Designing a minibinder against bacterial methionine–tRNA ligase

The binder covers a surface of bacterial methionine–tRNA ligase where strands and loops present leucine and methionine side chains beside a lysine-rich loop. The starting design has 64 residues and meets this surface mainly through its first and third helices. All structures and binding changes here are computed, not measured.

Target sequence: MSNDLPKQAETRSAAETLSPSVDSSEIVNAGTPAIQAAAQQADEQIDIELFGRVKLRVGQIESAEKIEKSKKLLKLQVNLGPTYGKRQILAGISQFYQPEELVGRKIVVVANLKPAKLMGEESQGMLLAASNQDLSVLNLVDPGQDLEVGSEVR

Starting binder: SYYLDELEKLFTRLFEGEISKSEYLRRFEQLYDDVIREASEGDREYIREELEDRHFFYMLMYPQ

Folding the sequences together gives this model.
């Protein structure tokens, strides 16, 4: 941690949300701050109920395009099936995948994230990718091709 | 809001390699403190929560 963590902002967020003495502690608010604090320590465990609140789905990329002002960001249109529908998802994978090779590919998506904006575009989820530490290798998590779009990942 | 727009601009600079993660974190802290000084009392908690949520989303998107 070479002086790079803004202790105040991240610590306060985790601490303030963690402090509720509420019996619904395994619900989103009580669990979220504990998970952020644990992620900073890397090896702290989470409850199965927290993991179960993360909704992962098989998605299929229907189109992909580069964002003109970005060297890294792709804008994907992804079908998540009947429950979650079609989504725009932004992903920093342009240096590892060309848009044309992505069309038709099935991926794993976190379907229940709040939307977020980057470079004037909205992201309505986050795909899962695995990478090494120096980011010389990145692979999209592959659910296989024989599953229906919208299948659960657990 | 003005603060989320500023955070988006700041993260874009980090994401595109224009500033370091340390500089991003430093400026995020400044932006977070600016909410206390500048936002109305009724809006402060909401804006800070939105900034924190967006910040964590960005940190998951930026693995380094």

Every substitution is in the binder. Each variant is made from, and compared with, the current lead, initially the starting design.

Binder Glu8 rests against target Lys117 and Leu118 and hydrogen-bonds to the backbone of Met119 and Gly120, while binder Ser22 has no steady target contact. How does glutamate 8 to methionine, with serine 22 to lysine, look for binding?

Prediction: Poor; binding deteriorates sharply. No reliable bound arrangement emerges. Methionine cannot replace the carboxylate's hydrogen bonds, a plausible cause, though the substitutions are not separated.

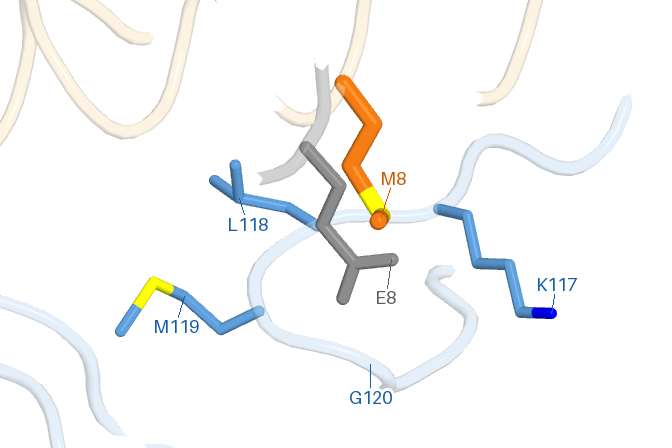
Glutamate 8 to methionine near target Lys117, Leu118, Met119 and Gly120, with the old side chain gray, the new orange and the target blue. Only one of the repeated predictions is pictured each time, with dashes for its possible hydrogen bonds; the text goes by what most predictions agree on, which may be fewer bonds.

Binder Phe15 contacts target Lys72, Leu73 and Gly92; binder Ser22 and Glu52 have no steady partners. Are phenylalanine 15 to alanine, serine 22 to phenylalanine and glutamate 52 to proline together enhancing, neutral or detrimental for affinity?

Prediction: Strongly detrimental. The binder's placement becomes uncertain. Alanine removes a broad packing surface and proline may disrupt helix 3, so either could be responsible.

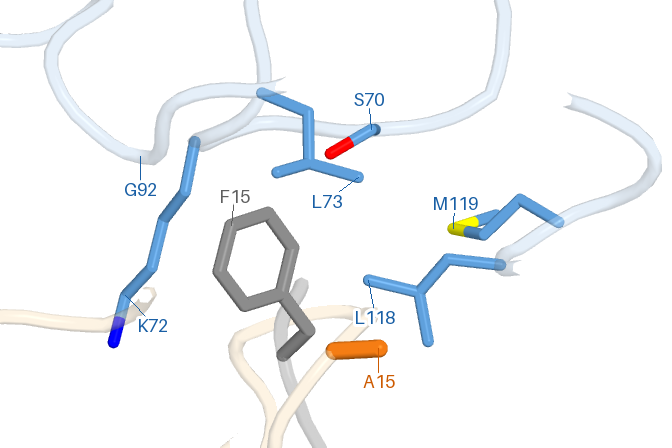
Phenylalanine 15 to alanine near target Lys72, Leu73 and Gly92.

Neither Tyr2 nor Glu52 of the binder consistently touches the target. Is tyrosine 2 to tryptophan with glutamate 52 to isoleucine better, worse or a tie?

Prediction: Far better, and this variant becomes the current lead. The binder shifts, but neither new side chain makes a steady contact, so direct contacts do not explain the gain.

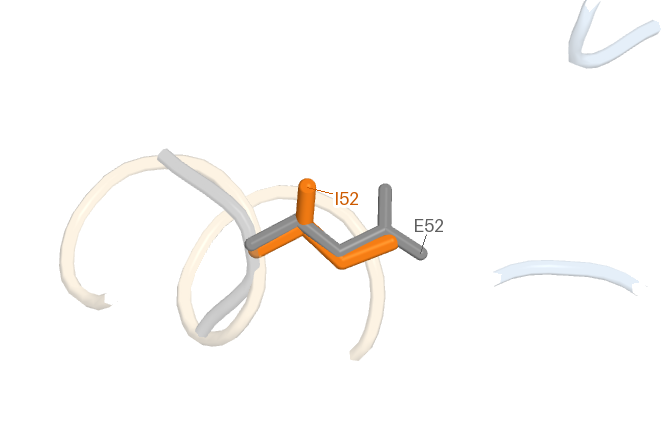
Glutamate 52 to isoleucine, with the earlier binder overlaid on the variant's pose and no target residue close enough to draw.

Binder Phe57 touches target Ala116 and Met126. Binder Tyr58 hydrogen-bonds to the target's Lys117 backbone and leans on its Leu118, while binder Met59 has no steady partner. Are phenylalanine 57 to glutamine, tyrosine 58 to threonine and methionine 59 to tryptophan an upgrade or a downgrade?

Prediction: A large downgrade. No dependable pose remains, probably because two neighboring rings no longer cover the hydrophobic strands.

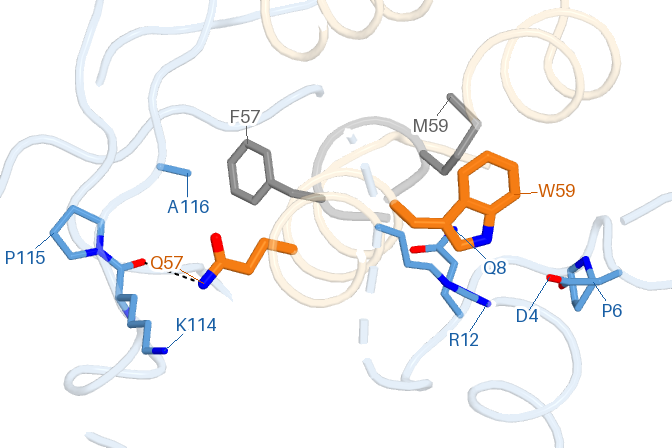
Phenylalanine 57 to glutamine and methionine 59 to tryptophan, with target residues including Lys114, Pro115 and Ala116.

Binder Lys21 and His55 lack steady target contacts. Does lysine 21 to asparagine with histidine 55 to tyrosine strengthen binding?

Prediction: No, binding appears much weaker. In a shifted pose, binder Tyr55 and Phe56 reach target Ile35, which binder Tyr32 leaves. Binder Glu29 and Ile52 also pick up target Gly31 and Ala34, respectively. Added contacts need not mean a better fit, and the cause is unclear.

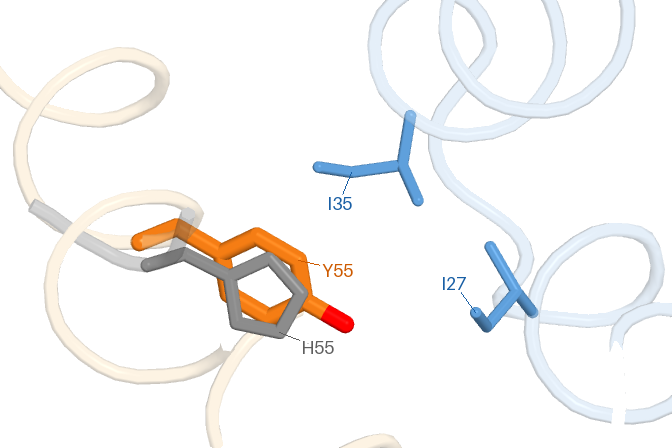
Histidine 55 to tyrosine near target Ile27 and Ile35.

Binder Glu8 holds the backbone of target Met119 and Gly120, and binder Glu29 touches target Thr32. How does glutamate 8 to leucine, with glutamate 29 to aspartate, look?

Prediction: Poor; binding falls steeply. The binder finds no convincing placement. Leucine, like methionine, lacks a carboxylate, suggesting that hydrophobic packing alone is insufficient at position 8.

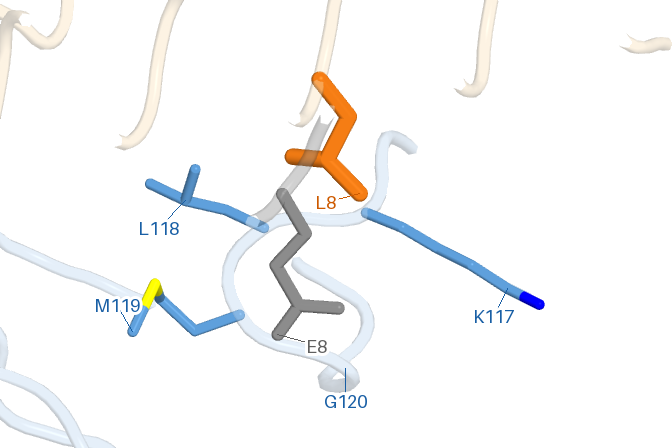
Glutamate 8 to leucine near target Lys117, Leu118, Met119 and Gly120.

Binder Phe57 lies against target Ala116 and Met126, and binder Met61 against target Leu90 and Leu118. Is phenylalanine 57 to leucine with methionine 61 to glutamine enhancing, neutral or detrimental?

Prediction: Highly detrimental. The complex has no trustworthy arrangement. A smaller side chain at 57 and a polar one at 61 probably suit this nonpolar patch poorly.

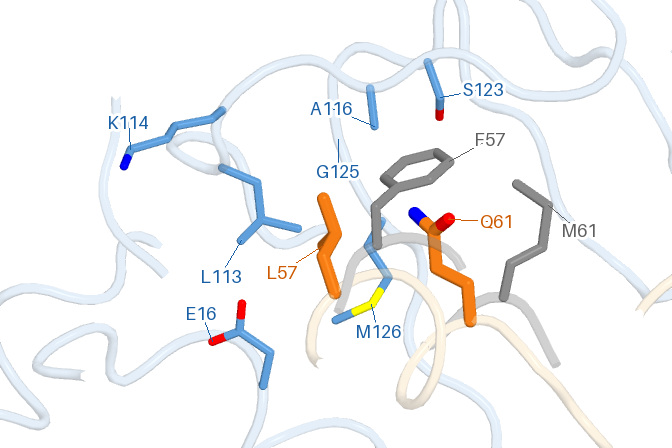
Phenylalanine 57 to leucine and methionine 61 to glutamine, with target residues including Leu113, Ala116 and Met126.

Binder Phe56 touches target Ala38, while binder Tyr62 has no steady partner. Is phenylalanine 56 to asparagine with tyrosine 62 to aspartate better, worse or a tie?

Prediction: Better, and both substitutions join the current lead. The pose moves: Asn56 grazes target Ala38 and Gln41, Asp62 just reaches target Lys72, and binder Tyr32 leaves target Ile35. A negative charge near the lysine-rich loop may help, but such faint contacts settle little.

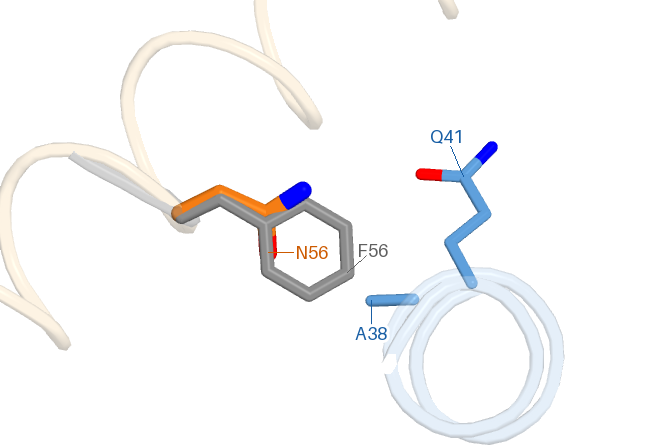
Phenylalanine 56 to asparagine near target Ala38 and Gln41, with the earlier binder overlaid on the variant's pose.

Binder Phe57 now contacts target Leu113, Ala116 and Met126, binder Tyr58 engages target Lys117 and Leu118, and binder Ala39 has no steady contact. Are alanine 39 to phenylalanine, phenylalanine 57 to tyrosine and tyrosine 58 to isoleucine an upgrade or a downgrade?

Prediction: A major downgrade. Tyr57 adds target Leu118, but Ile58 loses both the packing and the hydrogen bond. As the binder shifts, its Phe15 gains backbone hydrogen bonds to target Ser70 and Lys71, while its Glu8 loses much of its hold. The losses at 58 and 8 plausibly outweigh the gains.

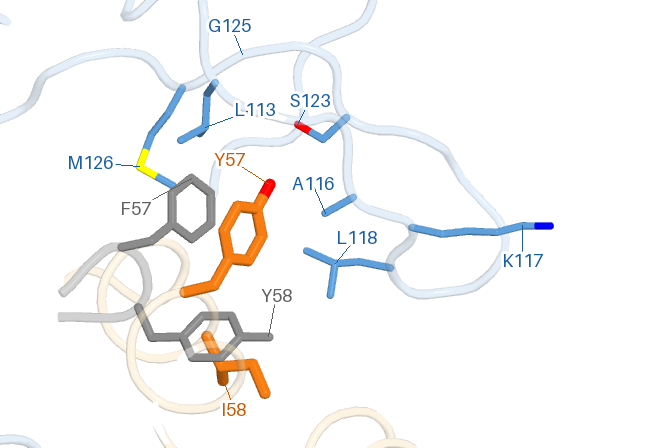
Phenylalanine 57 to tyrosine and tyrosine 58 to isoleucine near target Leu113, Lys117, Leu118 and Met126.

Binder Thr12 touches target Met119; binder Trp2 has no steady partner. Does tryptophan 2 to tyrosine with threonine 12 to tryptophan strengthen binding?

Prediction: No, it appears to weaken it greatly. Trp12 spreads across target Lys69, Ser70, Leu118 and Met119, and the pose changes. Its bulk may push helix 1 out of a more favorable seat.

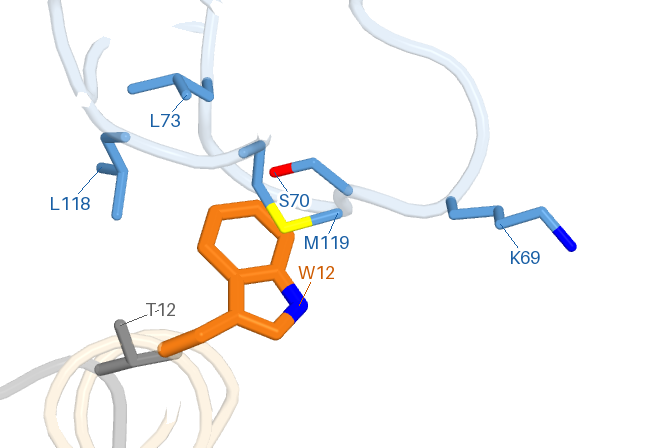
Threonine 12 to tryptophan near target Lys69, Ser70, Leu118 and Met119.

Binder Trp2 and Glu38 make no lasting target contact. How does tryptophan 2 to tyrosine, with glutamate 38 to glutamine, look?

Prediction: Unremarkable, with binding about unchanged, so the current lead stays. The pose shifts, yet neither new residue engages the target. Tyr2 seems tolerated, which points to Trp12 in the preceding loss and hints that Ile52 drives the earlier large gain.

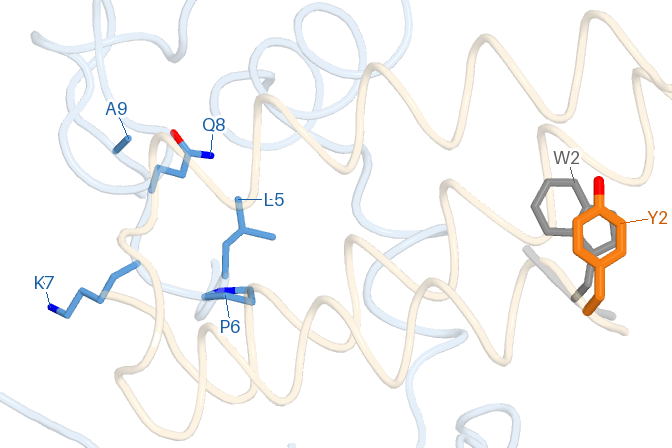
Tryptophan 2 to tyrosine, shown with target Leu5 through Ala9.

Binder Phe57 sits on target Leu113, Ala116 and Met126, whereas binder Lys9 and Glu38 lack steady partners. Are lysine 9 to alanine, glutamate 38 to glutamine and phenylalanine 57 to tryptophan enhancing, neutral or detrimental?

Prediction: Enhancing, and all three enter the current lead. In an adjusted pose, Trp57 keeps those contacts and adds target Leu118 and Ser123, while binder Met61 gains target Ala91. Ala9 and Gln38 make no steady contact, so the larger ring covering more of the strands is the likeliest explanation.

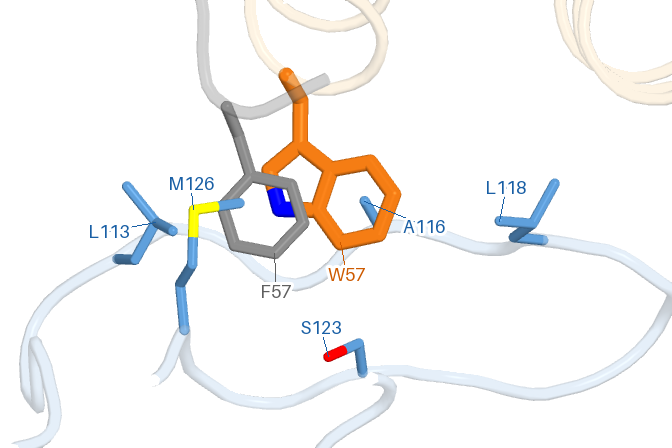
Phenylalanine 57 to tryptophan near target Leu113, Ala116, Leu118, Ser123 and Met126.

Binder Trp57 spans that patch, and binder Tyr46 has no steady contact. Is tyrosine 46 to glutamine with tryptophan 57 to phenylalanine better, worse or a tie?

Prediction: Worse. Phe57 gives up target Leu118 and Ser123, and binder Met61 loses target Ala91, although binder Glu29 gains a hydrogen bond to the target's Thr32 backbone. The reversal supports tryptophan at 57 without excluding an effect from Gln46.

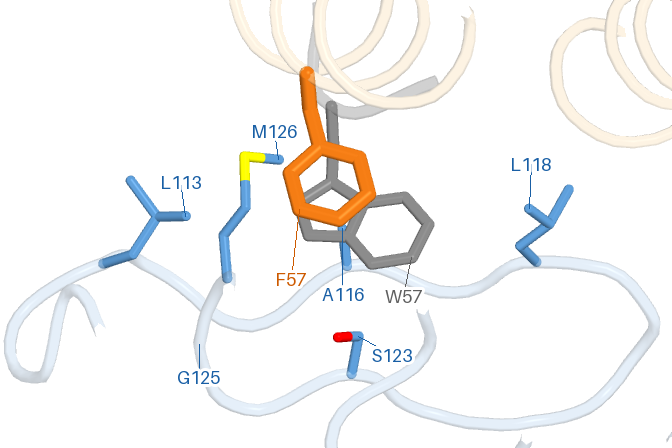
Tryptophan 57 to phenylalanine near target Leu113, Ala116, Leu118, Ser123 and Met126.

Binder Phe11 presses against target Leu118, while binder Tyr46 remains without a steady partner. Is phenylalanine 11 to leucine with tyrosine 46 to phenylalanine an upgrade or a downgrade?

Prediction: A steep downgrade. Leu11 only brushes target Leu118, and Phe46 gains no steady contact. The binder moves, giving its Glu16 and Tyr58 extra packing but costing its Glu8 the contacts with target Lys117, Leu118 and Met119. The ring at 11 may help hold helix 1 in position.

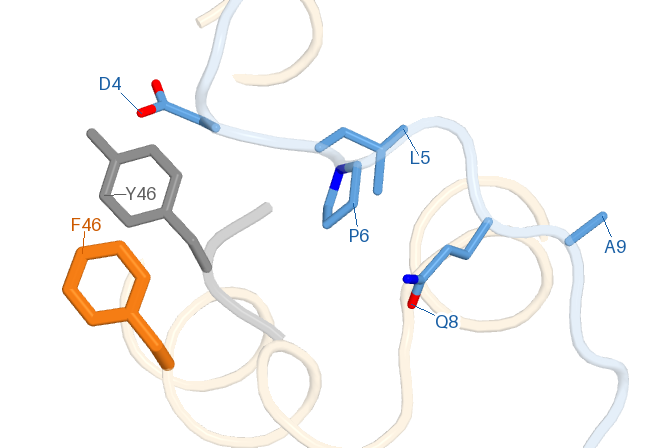
Tyrosine 46 to phenylalanine, shown with target Asp4, Leu5, Pro6, Gln8 and Ala9.

Binder Glu16 hydrogen-bonds to target Ser70 and the Lys71 backbone, and binder Arg54 touches target Ala116. Does glutamate 16 to arginine with arginine 54 to lysine strengthen binding?

Prediction: No, binding appears far weaker. No credible pose is found. Arginine at 16 removes hydrogen-bond acceptors and brings positive charge to the lysine-rich loop, making it a likelier cause than the conservative change at 54.

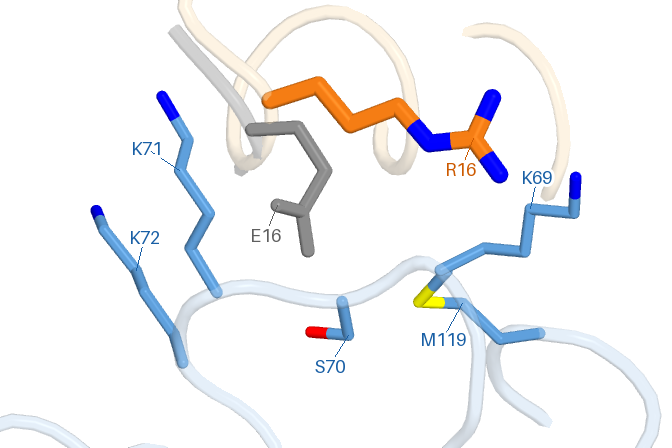
Glutamate 16 to arginine near target Lys69, Ser70, Lys71 and Lys72, with the variant overlaid on the earlier design's pose.

Binder Glu8 bonds to target Met119 and Gly120, binder Glu16 bonds to target Ser70 and Lys71, and binder Leu60 touches target Met126. How do glutamate 8 to glycine, glutamate 16 to tryptophan and leucine 60 to arginine look?

Prediction: Poor; binding drops heavily, and the current lead stands. The binder cannot be placed reliably. Losing both carboxylates, loosening a helix with glycine and putting charge on a nonpolar patch could all contribute.

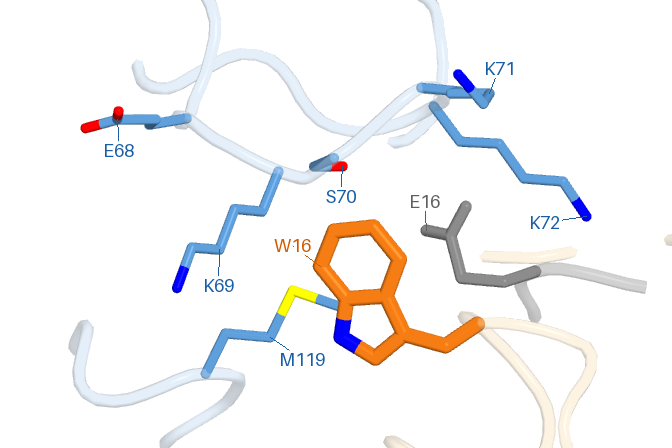
Glutamate 16 to tryptophan near target Lys69, Ser70, Lys71 and Lys72.

The best design overall is the variant that introduces Ala9, Gln38 and Trp57 while inheriting Trp2, Ile52, Asn56 and Asp62. It has a confidently modelled interface and is predicted to bind far better than the start.

Final binder: SWYLDELEALFTRLFEGEISKSEYLRRFEQLYDDVIRQASEGDREYIREELIDRHNWYMLMDPQ

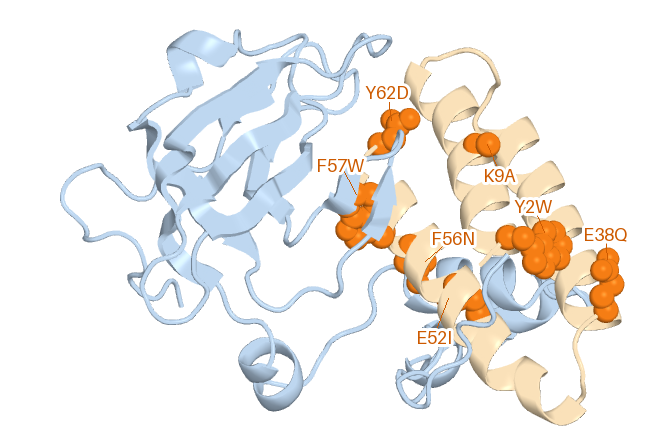
The final complex, with the target pale blue, the binder pale orange and side chains that differ from the start as orange spheres.

The predictions favor hydrophobic packing flanked by hydrogen bonds, although each residue's role is inferred from combined substitutions. On binder helix 1, they favor glutamate at 8 for the target's Met119 and Gly120 backbone, and at 16 for its Ser70 and Lys71. Phenylalanines at 11 and 15 cover target Leu118 and Leu73, with a compact threonine at 12.

On binder helix 3, they favor tryptophan at 57 across the strand patch, tyrosine at 58 to reach the target's Lys117 backbone, and nonpolar side chains at 60 and 61 against target Met126. At the edges, they favor binder Ile52, which meets target Ala34 in the final model, and the small polar pair Asn56 and Asp62. They argue against replacing either anchoring glutamate, shrinking the rings at 11, 15, 57 or 58, crowding position 12, or making 60 and 61 polar.